# Antibody variants against a DUF6504 domain-containing protein

A tryptophan at the end of a β-strand, just before the chain turns back on itself, marks this site on a DUF6504 domain-containing protein from Chloroflexota. The binder is an antibody Fv with a heavy chain (HC) and a light chain (LC). All structures and binding outcomes here are computed, not measured.

Target sequence: MSEVRVHCAGGAEYPQQPRVFEWLGARYSVAQVLHEWRLPDGIGYRVSTADGAQYELVYRPAREVWEVHALVD

Starting Fv: VH: EVQLVQSGAEVKKPGSSVKVSCKASGGSFSNSVISWVRQAPGQGLEWMGVIDILNDFINYAQKFQGRVTITADESTSTAYMELSSLRSEDTAVYYCARSSFFEGFRTSWGQGTLVTVSS VL: NFMLTQPHSVSESPGKTVTISCTRSSGNIGNAYVQWYQQRPGSAPTTVIYEDNERPSGVPDRFSGSIDSSSNSASLTISGLKTEDEADYYCQSVDSVRLVGVFGGGTKLTVL

Folding the sequences together gives this model.
Amino acid sequence: MSEVRVHCAGGAEYPQQPRVFEWLGARYSVAQVLHEWRLPDGIGYRVSTADGAQYELVYRPAREVWEVHALVD
Amino acid sequence: EVQLVQSGAEVKKPGSSVKVSCKASGGSFSNSVISWVRQAPGQGLEWMGVIDILNDFINYAQKFQGRVTITADESTSTAYMELSSLRSEDTAVYYCARSSFFEGFRTSWGQGTLVTVSS
Amino acid sequence: NFMLTQPHSVSESPGKTVTISCTRSSGNIGNAYVQWYQQRPGSAPTTVIYEDNERPSGVPDRFSGSIDSSSNSASLTISGLKTEDEADYYCQSVDSVRLVGVFGGGTKLTVL
Repeated sequence: MSEVRVHCAGGAEYPQQPRVFEWLGARYSVAQVLHEWRLPDGIGYRVSTADGAQYELVYRPAREVWEVHALVD
Repeated sequence: EVQLVQSGAEVKKPGSSVKVSCKASGGSFSNSVISWVRQAPGQGLEWMGVIDILNDFINYAQKFQGRVTITADESTSTAYMELSSLRSEDTAVYYCARSSFFEGFRTSWGQGTLVTVSS
Repeated sequence: NFMLTQPHSVSESPGKTVTISCTRSSGNIGNAYVQWYQQRPGSAPTTVIYEDNERPSGVPDRFSGSIDSSSNSASLTISGLKTEDEADYYCQSVDSVRLVGVFGGGTKLTVL
């Protein structure tokens, strides 16, 4: 597991609809999944939290890890 | 077991810069989150900044923004903290602290590096 | 930003139990994990509790951590106090909005 933990709704084989993620010791509740896209080696999600901050969460199936990027703006 | 070994003590003049190194051994450096924390004599712990190596993320406490630069060299498993425009109030012990995926958010601490700023 | 407030000092006799509080000034204590560090004089800190209530390997089970949502605080509890427990103790949490760490002011534990 990576330093980012993601809790999803549904699907045993694939993550679906991120609901909560933990990063740098903080726990974030996903207010909305704004966008979802496919990558050659993963699945990306753009999410917002209740305060309007946005993050990109990327799942890499081959390594079974999640990556996170905070979005400026 | 992860060990963090920091560079030795330094004496610096006001206005100069210091770069402290933190070499990690035992465990995966690429999954590391390295924080830098300082402690002035007789004072508490003060958080300075962080690098999340896996997620390529660096952030600093507002107090140090513009004076601190945190970097990492994966080929040597070494993190660095550079503090510029030093003042006497920057005299402190500087610690690196590591957490990683394998250990959850459990933190291992370096031994500390004393930086003395005097004229 | 928020502050984490700890008592400046606490004291208790060997064999007894002490609790050190860590109160978050704004926002919910549950928004981020709380870590606890022990620091003996002249030494680097060491982790005694992480993720609110987990103990690293080698830390005795007489150290425990808890969260109290109603008082917006975390607590470190040390039972069966030993003279070797005399140290400074710091709590730490994270400001999830600014992505910065926040330390409490520290608590000096004296074992009389």

Numbering runs sequentially along each chain and follows no antibody scheme. In the starting model, HC Asp52, HC Phe57 and LC Leu99 meet that tryptophan, target Trp23. CDR-H3 lies against the target's N-terminal loop, while CDR-L1 and CDR-L3 follow the turn and strand from target Gly25 to Tyr28. Each mutant is compared with the parent sequence, meaning the best design up to that point.

## CDR-H2 and CDR-H1

HC Leu54Asn, in CDR-H2, is predicted to be tolerated but brings no advantage, so the parent sequence stays. Leucine and asparagine both rest against target Ser2. Since a nonpolar and a polar side chain of similar size serve about equally, this contact probably owes little to hydrophobic burial.

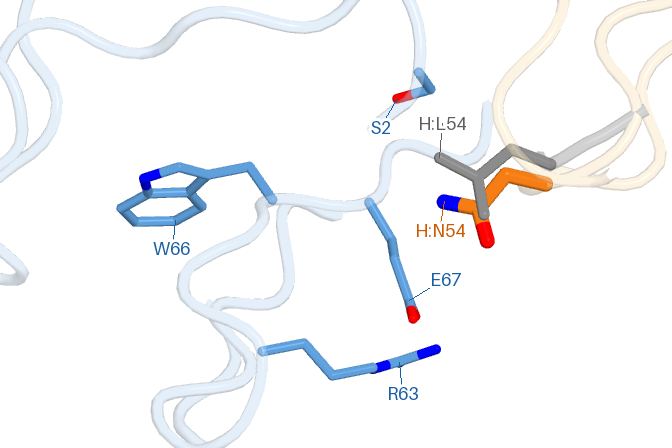
HC Leu54Asn, with the old side chain in gray, the new one in orange, and target Ser2, Arg63, Trp66 and Glu67 in blue. The close-ups each come from a single predicted structure, whose polar contacts are dashed; the text follows the consensus of the predictions, so the two can differ.

At the next position, HC Asn55His performs about like the parent sequence in silico and is not kept. Histidine preserves asparagine's hydrogen bond to the backbone of target Val68 and adds packing against target Glu67 and Val68. Elsewhere, HC Phe101 leaves target Ser2, HC Phe105 leaves target Gly25, and the LC Ser96 backbone loses its hydrogen bond to target Tyr28. These effects may cancel.

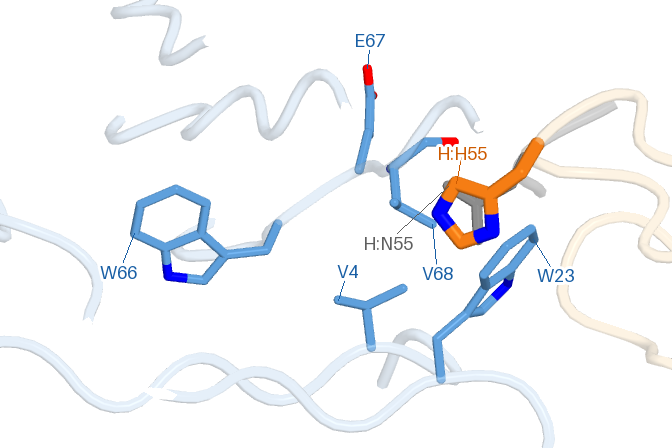
HC Asn55His with target Val4, Trp23, Glu67 and Val68.

HC Asn55Trp gives a large predicted loss, and asparagine stays. The mutant cannot be placed reliably on the target, so its contacts offer no explanation. One plausible reading is that the space beside the target Val68 backbone admits an amide or a small imidazole ring but not a bulky indole.

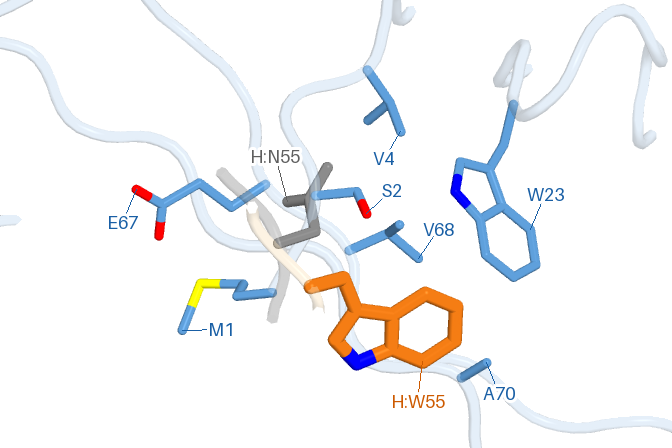
HC Asn55Trp with target residues including Trp23, Glu67, Val68 and Ala70.

In CDR-H1, HC Val33Tyr is predicted to weaken binding and is set aside. Valine touches target Glu3 and Leu24, whereas tyrosine lies against target Trp23 and Leu24 and hydrogen-bonds to the Glu3 backbone. Meanwhile, the backbones of HC Ser100 and Phe101 lose their hydrogen bonds to target Glu3, and HC Phe101 trades target Met1 for Val4. The larger ring seems to make its contacts at the expense of CDR-H3.

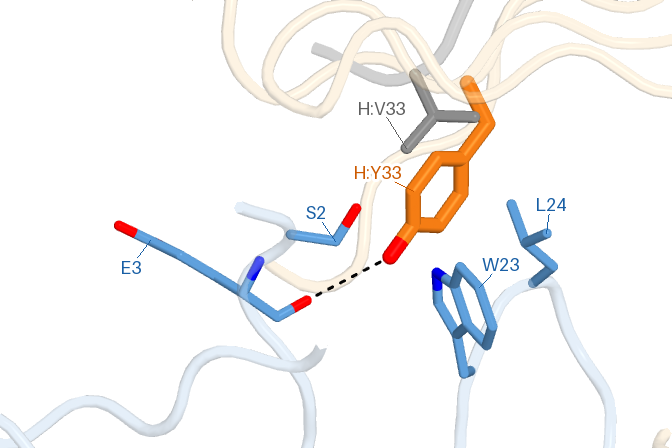
HC Val33Tyr with target Ser2, Glu3, Trp23 and Leu24.

## CDR-H3 and CDR-L3

HC Ser99Arg, in CDR-H3, outperforms the parent sequence in silico and is carried forward. Serine only grazes target Glu3, while arginine lies along it and forms a salt bridge. That pairing appears to outweigh both a close approach to the like-charged target Arg5 and the loss of the hydrogen bonds from the HC Ser100 and Phe101 backbones to target Glu3. HC Phe105 also shifts its contact from target Gly25 to Arg5.

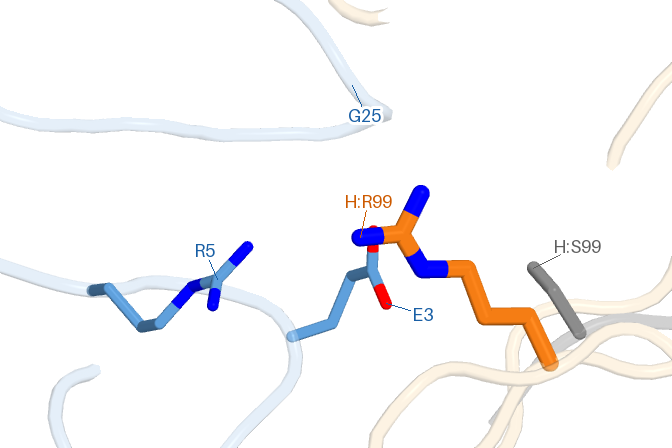
HC Ser99Arg with target Glu3, Arg5 and Gly25.

The CDR-L3 change LC Val94Ile leaves predicted binding about the same, and valine is retained. Valine sits against target Gly25, and the longer isoleucine also reaches target Leu24 and Ala26. Covering more of this turn does not seem to be useful in itself.

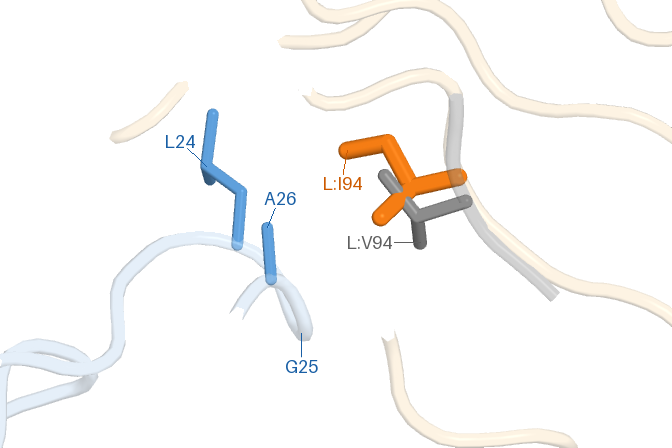
LC Val94Ile with target Leu24, Gly25 and Ala26.

Further along that loop, LC Leu99Lys is expected to enhance affinity and joins the parent sequence. Leucine contacts only target Trp23. Lysine keeps that contact and extends to target Tyr55, touching it and forming a hydrogen bond, while HC Asn55 gains packing against target Val68. Lysine probably suits the spot because its methylene groups can lie against aromatic rings while its amine reaches a polar partner.

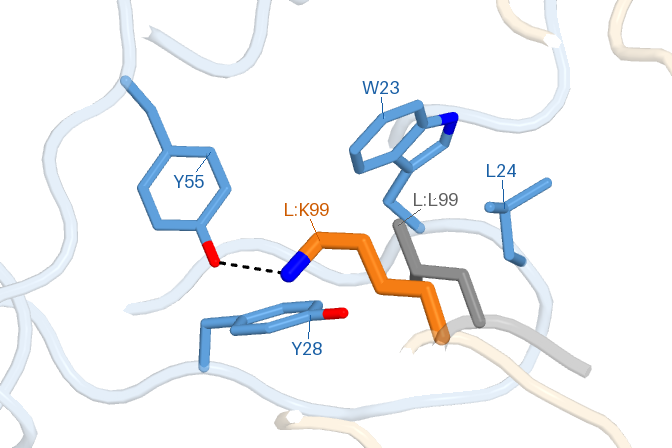
LC Leu99Lys with target Trp23, Leu24, Tyr28 and Tyr55.

In CDR-H3, HC Phe101Pro is predicted to be advantageous and is adopted. The contacts do not show why: both residues touch target Met1 and Ser2, and HC Arg99 loses its packing against target Glu3 while keeping the salt bridge. Proline may steady the loop in a suitable shape. Its lack of a backbone NH may also cost little, since this position's hydrogen bond to target Glu3 is already absent in the parent sequence.

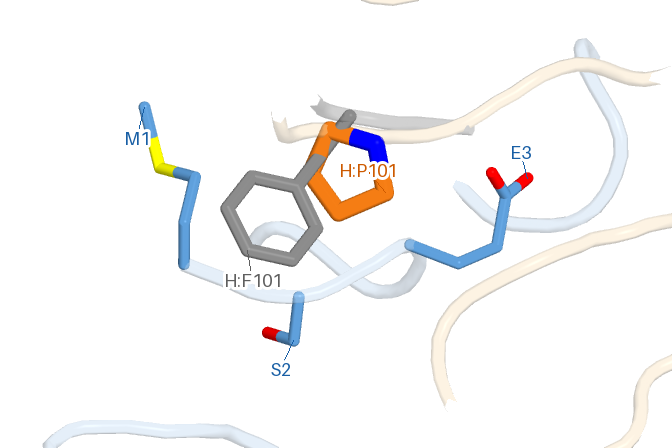
HC Phe101Pro with target Met1, Ser2 and Glu3.

LC Lys99Leu, which returns the starting residue to CDR-L3, underperforms in silico, so lysine remains. Leucine still meets target Trp23 but gives up both the packing and the hydrogen bond with target Tyr55. The exchange thus favors lysine in both directions, with or without HC Pro101, supporting the inference that reaching this tyrosine matters.

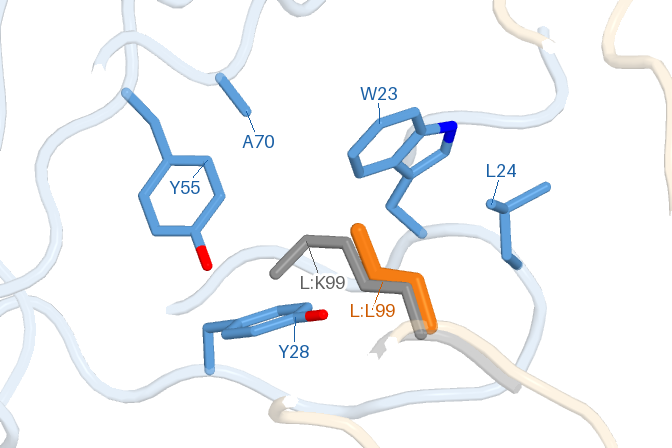
LC Lys99Leu with target Trp23, Leu24, Tyr28, Tyr55 and Ala70.

## The LC along the target's turn and strand

For LC Gly30Tyr, in CDR-L1, the predicted effect is neutral, and glycine stays. Either residue hydrogen-bonds to target Arg27 through its own backbone, and tyrosine adds packing against that arginine. Aromatic rings often pair well with arginine, but here the shared backbone interaction may be all the position needs.

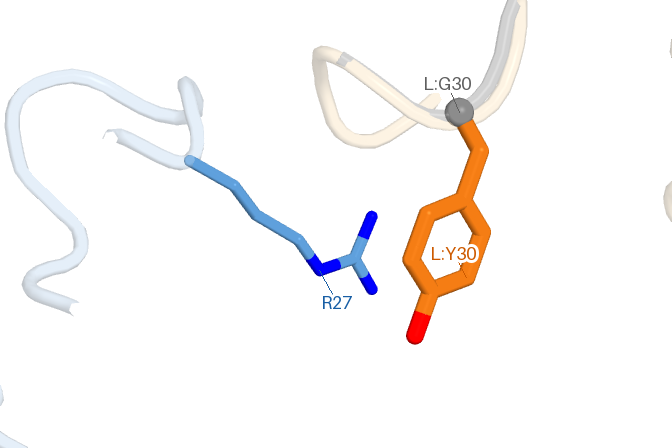
LC Gly30Tyr with target Arg27.

In CDR-L3, LC Val94Phe is predicted to be tolerated, without displacing the parent sequence. Valine now touches target Gly25 and Ala26. Phenylalanine meets target Leu24 instead, and the hydrogen bond from the LC Ser96 backbone to target Tyr28 disappears. Together with isoleucine, this suggests a position that accepts nonpolar side chains of quite different sizes.

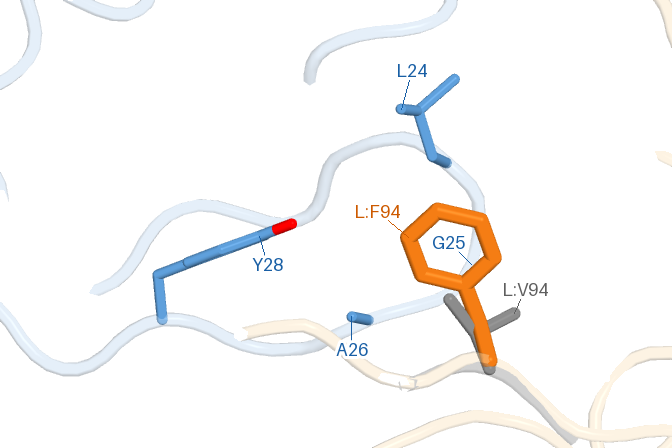
LC Val94Phe with target Leu24, Gly25, Ala26 and Tyr28.

## Around target Trp23, the N-terminal loop and Arg27

HC Asp52Asn, in CDR-H2, is predicted to be severely damaging and is dropped. Aspartate hydrogen-bonds to target Trp23, whereas asparagine bonds to target Glu3, and both touch target Leu24. The shapes are nearly identical, but the change removes a negative charge and replaces an acceptor oxygen with a donor group. A carboxylate accepting a hydrogen bond from the indole NH is therefore a likely anchor of this interface.

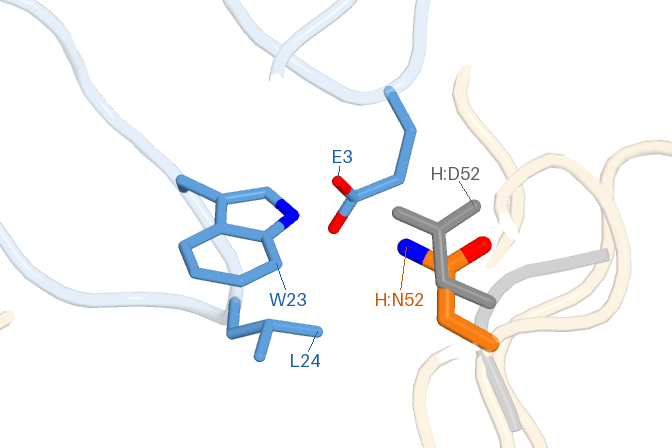
HC Asp52Asn with target Glu3, Trp23 and Leu24.

With HC Pro101His in CDR-H3 comes a predicted loss, and proline is kept. Histidine gives up proline's contact with target Met1, stays on Ser2, and both touches target Glu3 and hydrogen-bonds to its backbone. HC Arg99 also no longer sits close to target Arg5. Much of this looks helpful, so the cause may lie in loop shape or the missing methionine contact.

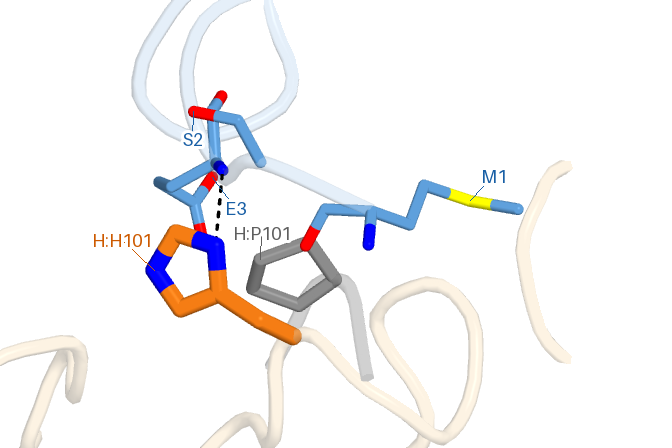
HC Pro101His with target Met1, Ser2 and Glu3.

At the same position, HC Pro101Glu is expected to reduce affinity and is not adopted. Glutamate keeps target Met1 but loses Ser2, while HC Arg99 regains packing against target Glu3. An acid near that target glutamate may be unwelcome. More broadly, phenylalanine, histidine and glutamate all trail proline despite their different chemistries, which fits a role for its constrained backbone.

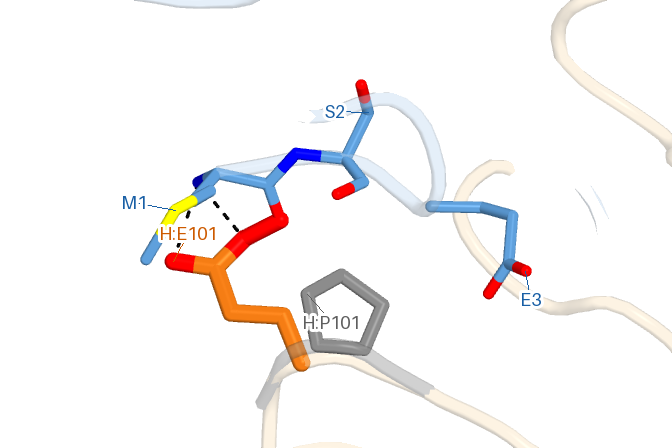
HC Pro101Glu with target Met1, Ser2 and Glu3.

LC Asn31Tyr, in CDR-L1, roughly matches the parent sequence in silico, so asparagine stays. Both residues make the same main-chain hydrogen bond with the backbone of target Arg27. That bond does not involve the side chain, which probably explains why so large a change matters so little.

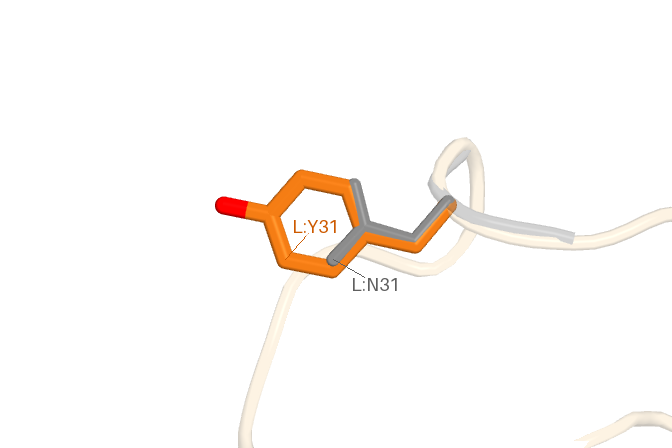
LC Asn31Tyr, with no target residue near enough to be drawn.

The CDR-H2 change HC Phe57Ile is predicted to weaken binding, and phenylalanine is retained. Its ring spans target Trp23 and Leu24, whereas isoleucine reaches only the tryptophan. HC Asn55 also loses its packing against target Val68. A broad, flat side chain seems to cover this nonpolar patch better than a shorter, branched one.

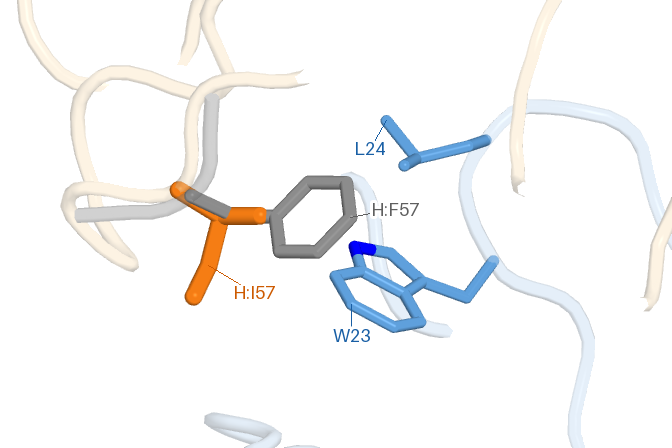
HC Phe57Ile with target Trp23 and Leu24.

## The whole interface

The best design of the series carries HC Ser99Arg, HC Phe101Pro and LC Leu99Lys. It far outperforms the starting Fv in silico, and its interface is modelled with confidence.

Final Fv: VH: EVQLVQSGAEVKKPGSSVKVSCKASGGSFSNSVISWVRQAPGQGLEWMGVIDILNDFINYAQKFQGRVTITADESTSTAYMELSSLRSEDTAVYYCARRSPFEGFRTSWGQGTLVTVSS VL: NFMLTQPHSVSESPGKTVTISCTRSSGNIGNAYVQWYQQRPGSAPTTVIYEDNERPSGVPDRFSGSIDSSSNSASLTISGLKTEDEADYYCQSVDSVRKVGVFGGGTKLTVL

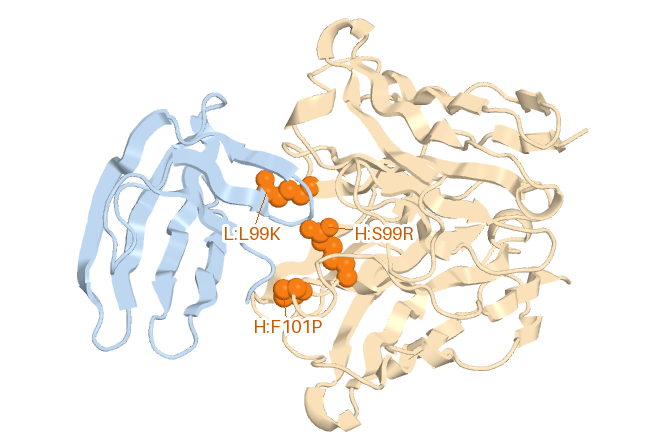
The final complex, with the target in pale blue, the binder in pale orange, and the side chains that differ from the start as orange spheres.

The predictions favor a binder built around target Trp23, with aspartate at HC 52 to hydrogen-bond to it, an aromatic ring at HC 57 to cover it along with target Leu24, and lysine at LC 99 to reach past it to target Tyr55. At the target's N-terminal loop, they favor arginine at HC 99 to pair with target Glu3 and proline at HC 101 against target Met1 and Ser2. HC 55 suits a modestly sized polar residue, asparagine or histidine, that can bond to the target Val68 backbone.

In the final model, LC Tyr33 also hydrogen-bonds to target Glu22 and Gly25, and LC Glu51 and Asp52 form salt bridges with target Arg5 and Arg27, respectively, though no mutant tests these positions. HC 54 and LC 30, 31 and 94 accept the changes tried without predicted benefit, so extra contact alone is a poor guide. The predictions argue most strongly against replacing the HC Asp52 carboxylate with an amide or putting tryptophan at HC 55. They also disfavor tyrosine at HC 33, isoleucine at HC 57, leucine at LC 99, and phenylalanine, histidine or glutamate in place of HC Pro101.